The target is the DUF951 domain-containing protein from the Terrabacteria group, possibly one domain of a longer chain.

Target sequence: MISNDEYQLDSIVEMKKAHPCLSKSKQFKVVRLGADIKIKCLGCGNIIMLERNDFNSKVKKILKK

The starting binder is a nanobody, numbered here sequentially from its first residue rather than by an antibody scheme: EVQLQASGGGLVQAGGSLRLSCAASRSLSDFDIVGWYRQAPGKQRELVASIFNDGRTEYPDSVKGRFAISRDNAENTVYLQMNSLKPEDTAVYYCNTMDFSMNEFWGQGTQVTVSS

Modelled complex:
């Protein structure tokens, strides 16, 4: 589980599960920070929103801070 | 919890058509993406159609122009229209969804058999 200090706006993360779009990308960009976080799939461009603790638990690693 | 019920499979001659249904236990508005997958014996499961929450669709080249995914939000159901079926389309077909929190759910499979 990562901590809030390990990422910021525009960070690139690898998620534990792929987005089930055609590209099956695991790479997402942080596009909004708040109580909830919006991340953008780098494969298809779709934006999803997770609760901060939920996001922290689903990240495999930070690719770019 | 999300339950997905896939149905509509069967035996069809090559060149024929089938429509699969995937009924969800919750509103389709809760899902980021709904997809149809297939798996033939001895092969890897492959995506054959996706529909996003905003209605956008994606298809791999192997089925593009032959398969069409659609939905009925009032019935919480996603459909896969399969036309110009070929023997290589023979597989167990599964529906799958991911909600906006990246929770993934799978339905039971429905068998599609295409005879020559």
């Amino acid at each position: 589980m990562i901590s809030n200090d390990e990422y910021q706006l525009d960070s690139i993360v690898e998620m534990k599960k792929a987005h089930p779009c055609l590209s099956k990308s695991k790479q997402f960009k942080v596009v909004r920070l708040g109580a909830d976080i919006k991340i953008k799939c780098l494969g298809c461009g779709n934006i999803i929103m997770l609760e901060r603790n939920d996001f922290n638990s689903k990240v495999k690693k930070i690719l770019k801070k | 919890e999300v339950q997905l019920q896939a149905s509509g499979g069967g035996l069809v001659q090559a060149g024929g058509s089938l429509r699969l249904s995937c009924a969800a236990s919750r509103s389709l508005s809760d899902f980021d993406i709904v997809g149809w997958y297939r798996q033939a014996p001895g092969k890897q499961r492959e995506l054959v159609a996706s529909i996003f929450n905003d209605g956008r669709t994606e298809y791999p080249d192997s089925v593009k122009g032959r398969f069409a995914i659609s939905r009925d939000n009032a019935e919480n159901t996603v459909y896969l229209q399969m036309n110009s079926l070929k023997p290589e389309d023979t597989a167990v077909y599964y529906c799958n969804t991911m909600d906006f929190s990246m929770n993934e759910f799978w339905g039971q499979g429905t068998q599609v058999t295409v005879s020559s």

All structures and all effects of mutations described here were computed from models of the interface; none was measured in an experiment.

The first mutant, built on the starting design, carried two mutations in CDR3, M98R and M102F. In terms of binding the target, the pair presumably made the binder inferior to the parent sequence, meaning the best design so far. In the parent sequence, the binder's Met98 packed against the target's Pro20, while its Met102 sat against the target's Met15, Phe28 and Ile48. The model could not place either new side chain reliably, so their contacts cannot be described. One possible reason is that arginine brought a positive charge to a spot where a nonpolar side chain had rested on proline. Because the two mutations came together, this mutant could not show which was responsible. The starting design remained the parent sequence.

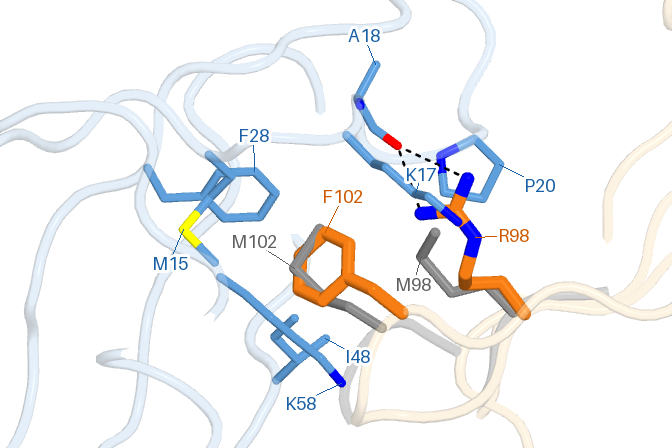
Close-up of M98R and M102F, with the old side chains in gray, the new ones in orange and the target's residues, including Met15, Pro20, Phe28 and Ile48, in blue. Each close-up shows one of several predicted models, with close polar atoms joined by dashes; only those that persist from model to model count as bonds in the text.

The next mutant carried E104F, also in CDR3. Due to E104F, the interaction was predicted to be reinforced. The binder's Glu104 had made only marginal contact with the target's Lys17 and Pro20, whereas Phe104 packed against both. A likely reason is that an aromatic ring offers more nonpolar surface to proline and to the carbon chain of lysine. There were changes elsewhere too: the binder's Met98 gained packing on His19 and Ile48 of the target, and Phe100 gained a backbone-to-backbone hydrogen bond with the target's Met49. The binder's Tyr37 lost its hydrogen bond to the target's Lys24. E104F was carried forward, and the design containing it became the parent sequence.

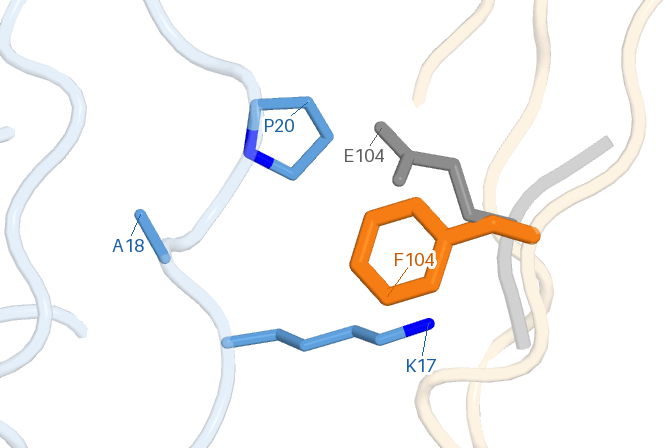
Close-up of E104F, with the target's Lys17, Ala18 and Pro20.

Attention then moved to CDR2, with R56P. The likely effect of R56P was that binding got weaker. In the parent sequence, the binder's Arg56 formed a hydrogen bond with the target's Asn46. Pro56 made no lasting contact with the target, plausibly because its side chain has no polar group to offer asparagine. Two contacts were also lost elsewhere: the packing of the binder's Phe52 on the target's Cys21, and the backbone hydrogen bond between the binder's Phe100 and the target's Met49. The parent sequence was unchanged.

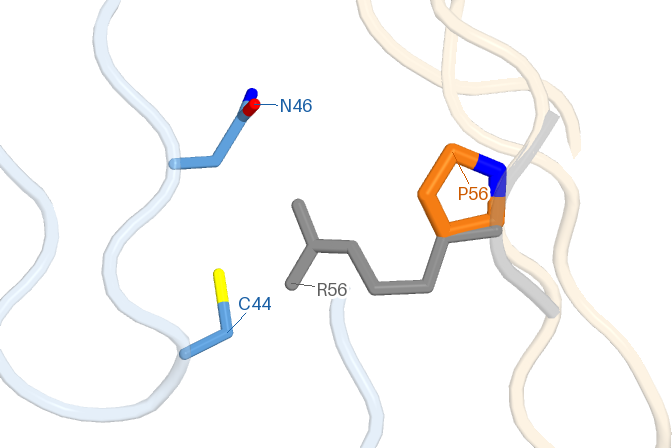
Close-up of R56P, with the target's Cys44 and Asn46.

The following mutant carried I33H, in CDR1. For I33H, the model expected binding to fall. The binder's Ile33 had packed on the target's Pro20 and Cys21. His33 still packed on Pro20, and its side chain added a hydrogen bond to that residue's backbone, but the contact with Cys21 was gone. Around it, the binder's Leu47 lost its packing on the target's Leu22, and Phe52 exchanged contacts with Cys44 and Asn46 for one with His19. The new hydrogen bond apparently did not make up for replacing a fully nonpolar side chain with a more polar one. The parent sequence again stayed as it was.

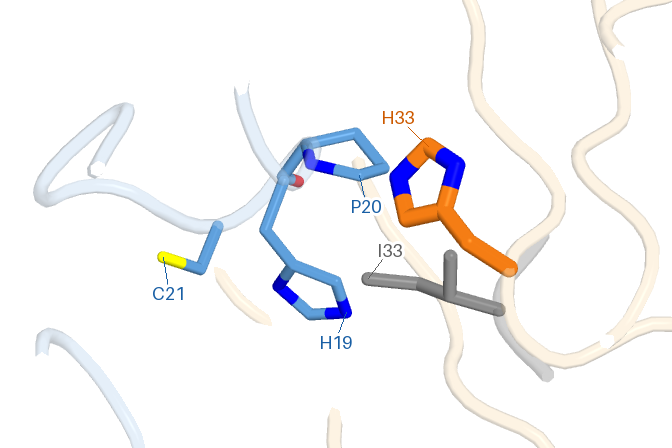
Close-up of I33H, with the target's His19, Pro20 and Cys21.

The next mutation, D32V, affected the neighboring CDR1 residue. Within the binder, the D32V change was predicted to decrease its affinity for the target greatly. The parent sequence's Asp32 formed hydrogen bonds with the target's His19 and Asn46 and packed on Ile48. Val32 had no dependable modelled position, so its own contacts are unknown. Still, valine's side chain cannot form hydrogen bonds, which offers a plausible reason for the drop. D32V was not kept.

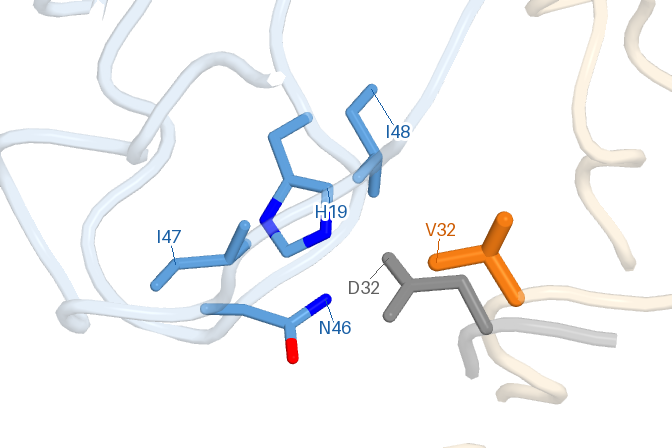
Close-up of D32V, with the target's His19, Asn46, Ile47 and Ile48.

The same position was then tested with D32T. Under D32T, predicted binding to the target was much worse. The comparison was again with Asp32, which hydrogen-bonded to the target's His19 and Asn46 and touched Ile48. Threonine does have a hydroxyl group, so a complete lack of hydrogen-bonding ability cannot be the explanation here. Its polar group is smaller than aspartate's, however, and may not have served both partners. This remains tentative, since the model gave no trustworthy placement for Thr32. The parent sequence kept Asp32.

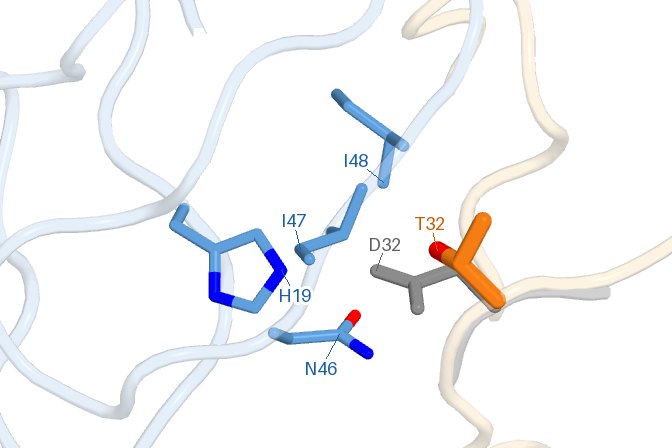
Close-up of D32T, with the target's His19, Asn46, Ile47 and Ile48.

The next mutant returned to CDR2 with R56L. In terms of binding the target, R56L presumably made the binder far inferior to the parent sequence. Like Pro56 before it, Leu56 lost the hydrogen bond to the target's Asn46 and found no stable contact of its own. The binder's Phe52 moved from packing on the target's Cys21 to packing on His19, and the backbone hydrogen bond between the binder's Phe100 and the target's Met49 disappeared. Both replacements removed the polar, charged end of arginine, which may be what this position needs. The contacts do not explain why leucine was predicted to do more harm than proline. Arg56 stayed in the parent sequence.

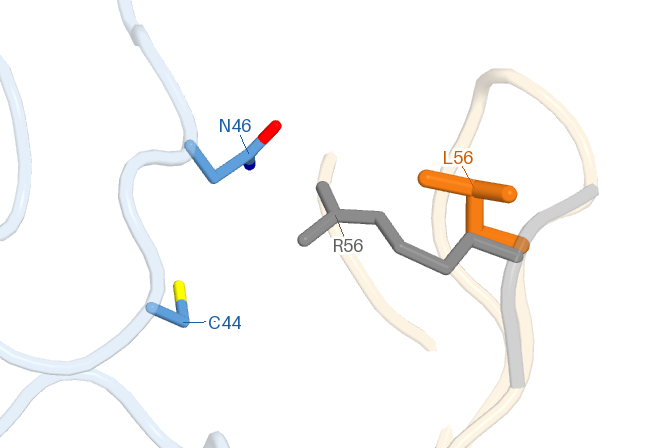
Close-up of R56L, with the target's Cys44 and Asn46.

E58Q came next, also in CDR2. Due to E58Q, the interaction was predicted to be essentially undisturbed. The binder's Glu58 had packed on the target's Leu22 and used its side chain to hydrogen-bond to that residue's backbone. Gln58 did both as well. Glutamine is close to glutamate in size and can still form hydrogen bonds, so the negative charge itself was probably not important here. As there was no clear gain, the parent sequence retained Glu58.

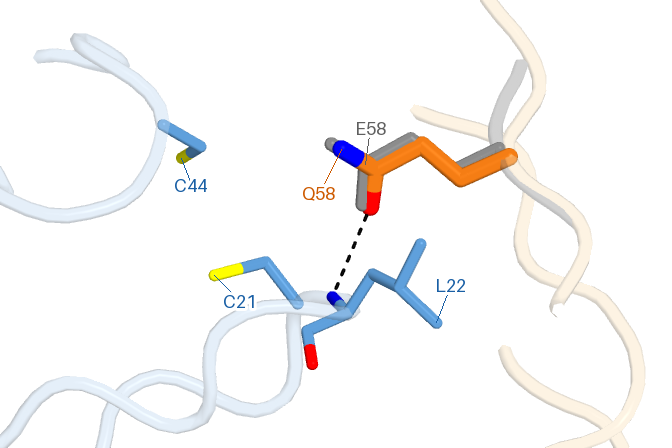
Close-up of E58Q, with the target's Cys21, Leu22 and Cys44.

The next mutant tested F100N, in CDR3. The likely effect of F100N was that binding got much weaker. The binder's Phe100 had packed on the target's Ile48 and shared a backbone-to-backbone hydrogen bond with Met49. Asn100 lost both interactions and was left with only faint contact with Met49 and Leu50. A small polar side chain probably suits this nonpolar stretch of the target poorly. The parent sequence kept Phe100.

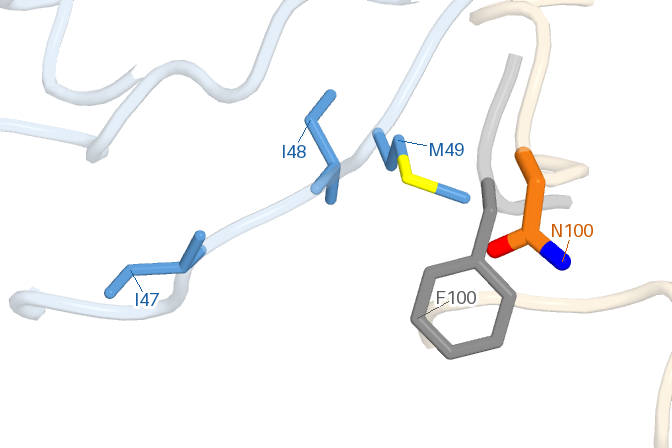
Close-up of F100N, with the target's Ile47, Ile48 and Met49.

Two mutations were then combined: Y59N in CDR2 and F104N in CDR3. For Y59N with F104N, the model expected binding to fall sharply. The binder's residue 59 had little contact with the target's Leu22 either before or after the change. At position 104, by contrast, the packing of Phe104 on the target's Lys17 and Pro20 shrank to slight contact with Asn104, and the binder's Met98 lost its packing on Ile48. Losing the aromatic surface at 104 may therefore have mattered more, but the paired test cannot prove it. Neither mutation was kept.

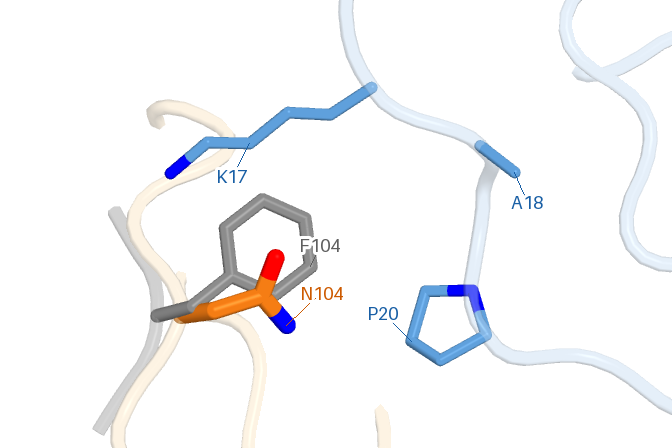
Close-up of F104N, with the target's Lys17, Ala18 and Pro20.

The next mutant was another pair, I33S in CDR1 and S101F in CDR3. Within the binder, the combined change was predicted to decrease its affinity for the target greatly. The binder's Ile33 had packed on the target's Pro20 and Cys21, but Ser33 only grazed Pro20. Phe101 gained packing on the target's Leu50 and preserved the hydrogen bond from the binder's backbone to Lys58. The binder's Phe52 also lost contact with Cys44 and Asn46. Serine's small, polar side chain could account for the lost packing at 33, though the separate effects of the two mutations remain unknown. The parent sequence did not change.

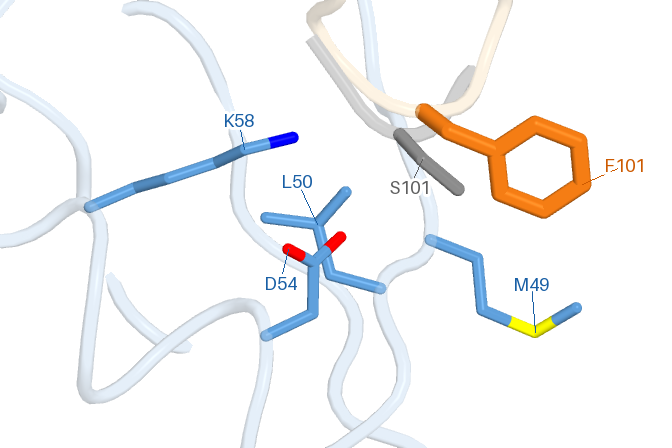
Close-up of S101F, with the target's Met49, Leu50, Asp54 and Lys58.

Position 33 was examined again with I33L. Under I33L, predicted binding to the target was worse. Leu33 kept the packing on the target's Pro20 but lost the contact that Ile33 had made with Cys21. Isoleucine and leucine are equally nonpolar and equal in size, so the difference probably lies in where the side chain branches. Ile33 remained in the parent sequence.

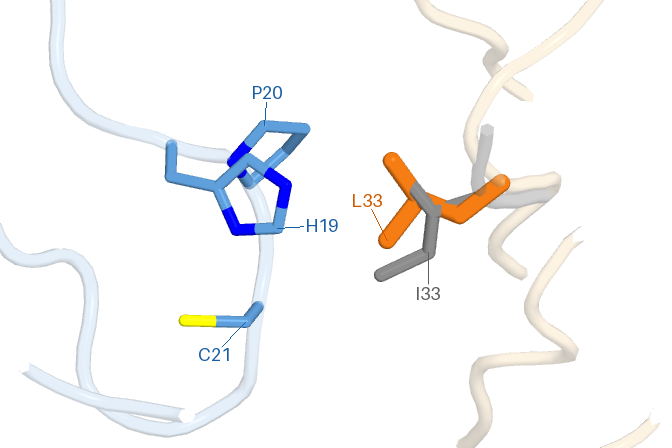
Close-up of I33L, with the target's His19, Pro20 and Cys21.

The next mutant carried N103P, in CDR3. In terms of binding the target, N103P presumably made the binder far inferior to the parent sequence. The binder's Asn103 had formed a hydrogen bond with the target's Lys58. Pro103 could not be positioned with confidence, but its side chain has no polar group to replace that bond, which may explain part of the loss. The parent sequence kept Asn103.

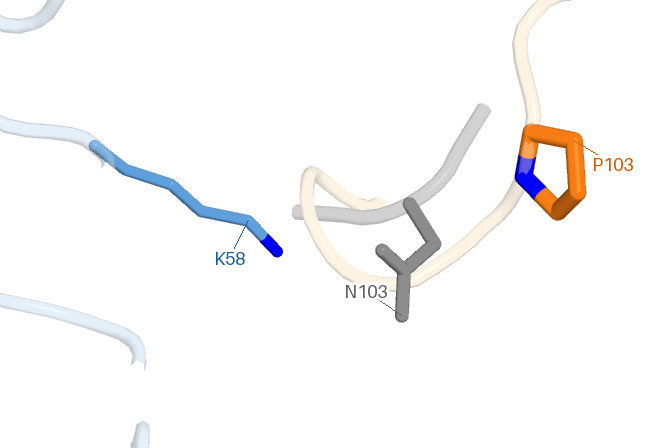
Close-up of N103P laid onto the earlier design's pose, with the target's Lys58.

Next, D32N in CDR1 was combined with M102F in CDR3. Due to D32N and M102F together, the interaction was predicted to be reinforced. Asn32 preserved every contact of Asp32: the hydrogen bonds to the target's His19 and Asn46 and the packing on Ile48. Phe102 kept Met102's contacts with Met15, Phe28 and Ile48 and added Ile39, Leu50 and Lys58. The binder's Ser101 also gained a hydrogen bond to, and packing on, the target's Asp54, while Phe52 gained packing on His19. Against this, Arg56 lost its hydrogen bond to Asn46, Met98 its packing on Ile48, and Phe100 its backbone hydrogen bond with Met49. The larger aromatic surface at 102 may have helped, but the gain cannot be divided between the two mutations. Both were carried forward into a new parent sequence.

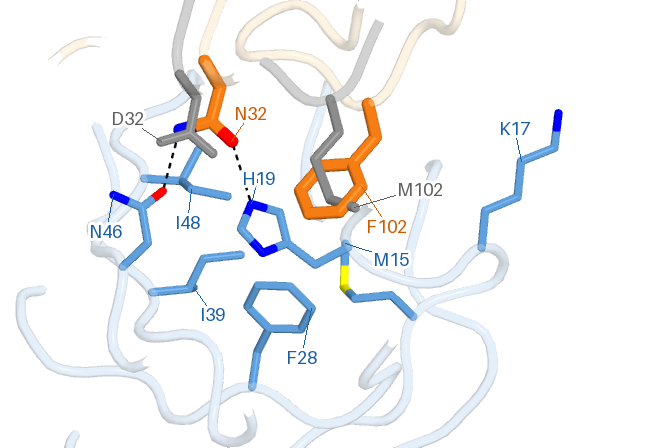
Close-up of D32N and M102F, with target residues including Met15, His19, Phe28, Ile39, Asn46 and Ile48.

M98R was then tested by itself on this new parent sequence. The likely effect of M98R was that binding got much weaker. The binder's Met98 had packed on the target's His19 and Pro20, while Arg98 had no reliable modelled position. Placing a charged side chain where a nonpolar one had packed is a plausible cause. This time no second mutation clouded the result. The parent sequence kept Met98.

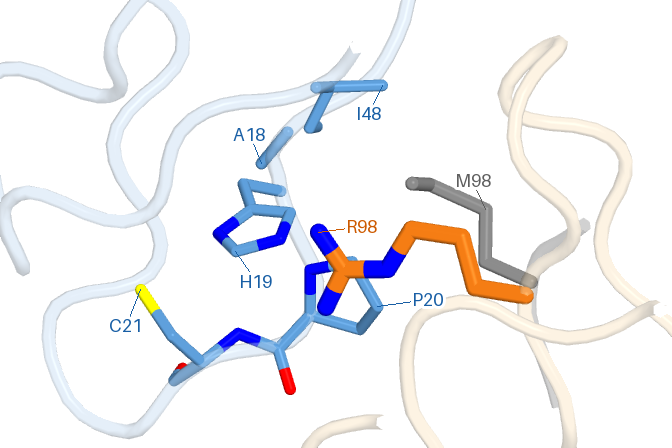
Close-up of M98R laid onto the earlier design's pose, with the target's Ala18, His19, Pro20, Cys21 and Ile48.

The last mutant carried F52L, in CDR2. For F52L, the model expected binding to rise. The binder's Phe52 had packed on the target's His19, Cys21, Cys44 and Asn46, whereas Leu52 packed only on Asn46. The contacts therefore do not explain the improvement: a smaller side chain touched fewer residues, yet the design was favored. F52L was carried forward.

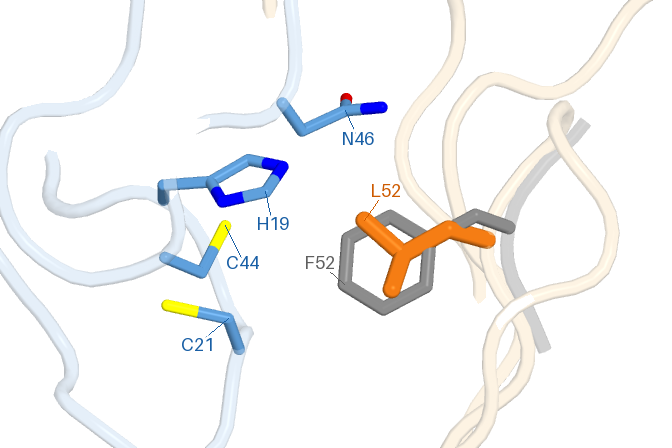
Close-up of F52L, with the target's His19, Cys21, Cys44 and Asn46.

That made the F52L mutant the best design overall. It combined D32N, F52L, M102F and E104F, and its predicted binding was far better than that of the starting design: EVQLQASGGGLVQAGGSLRLSCAASRSLSDFNIVGWYRQAPGKQRELVASILNDGRTEYPDSVKGRFAISRDNAENTVYLQMNSLKPEDTAVYYCNTMDFSFNFFWGQGTQVTVSS

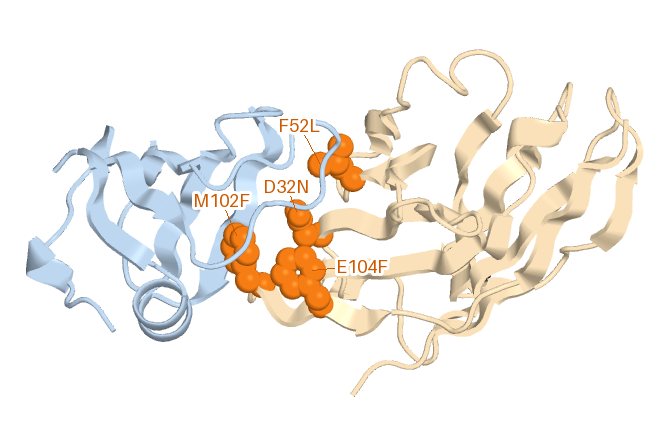
The whole final complex, with the target in pale blue, the binder in pale orange and the side chains that differ from the start shown as orange spheres.

Taken together, the predictions favor a binder that covers the target's nonpolar surface while meeting its polar groups at a few points. In CDR3, they favor an aromatic side chain at 104 against Lys17 and Pro20, and phenylalanine rather than asparagine at 100 near Ile48. Phenylalanine at 102 looks promising against the patch around Met15, Phe28 and Ile48, although it was never tested alone. Position 98 favors nonpolar methionine, and arginine there is best avoided.

In CDR1, position 32 calls for a side chain that can hydrogen-bond to both His19 and Asn46. Aspartate and asparagine both did so in the models, while valine and threonine were strongly disfavored. Position 33 favors isoleucine against Pro20 and Cys21; histidine and even leucine were predicted to be worse, and serine did poorly as part of a pair.

In CDR2, arginine at 56 is worth keeping, since both nonpolar replacements were disfavored. In the final model its side chain hydrogen-bonded to the backbone of Cys44. Position 58 accepts glutamate or glutamine against Leu22, and position 52 favors leucine over phenylalanine for reasons the contacts leave open. Finally, asparagine at 103 should not be exchanged for proline near Lys58.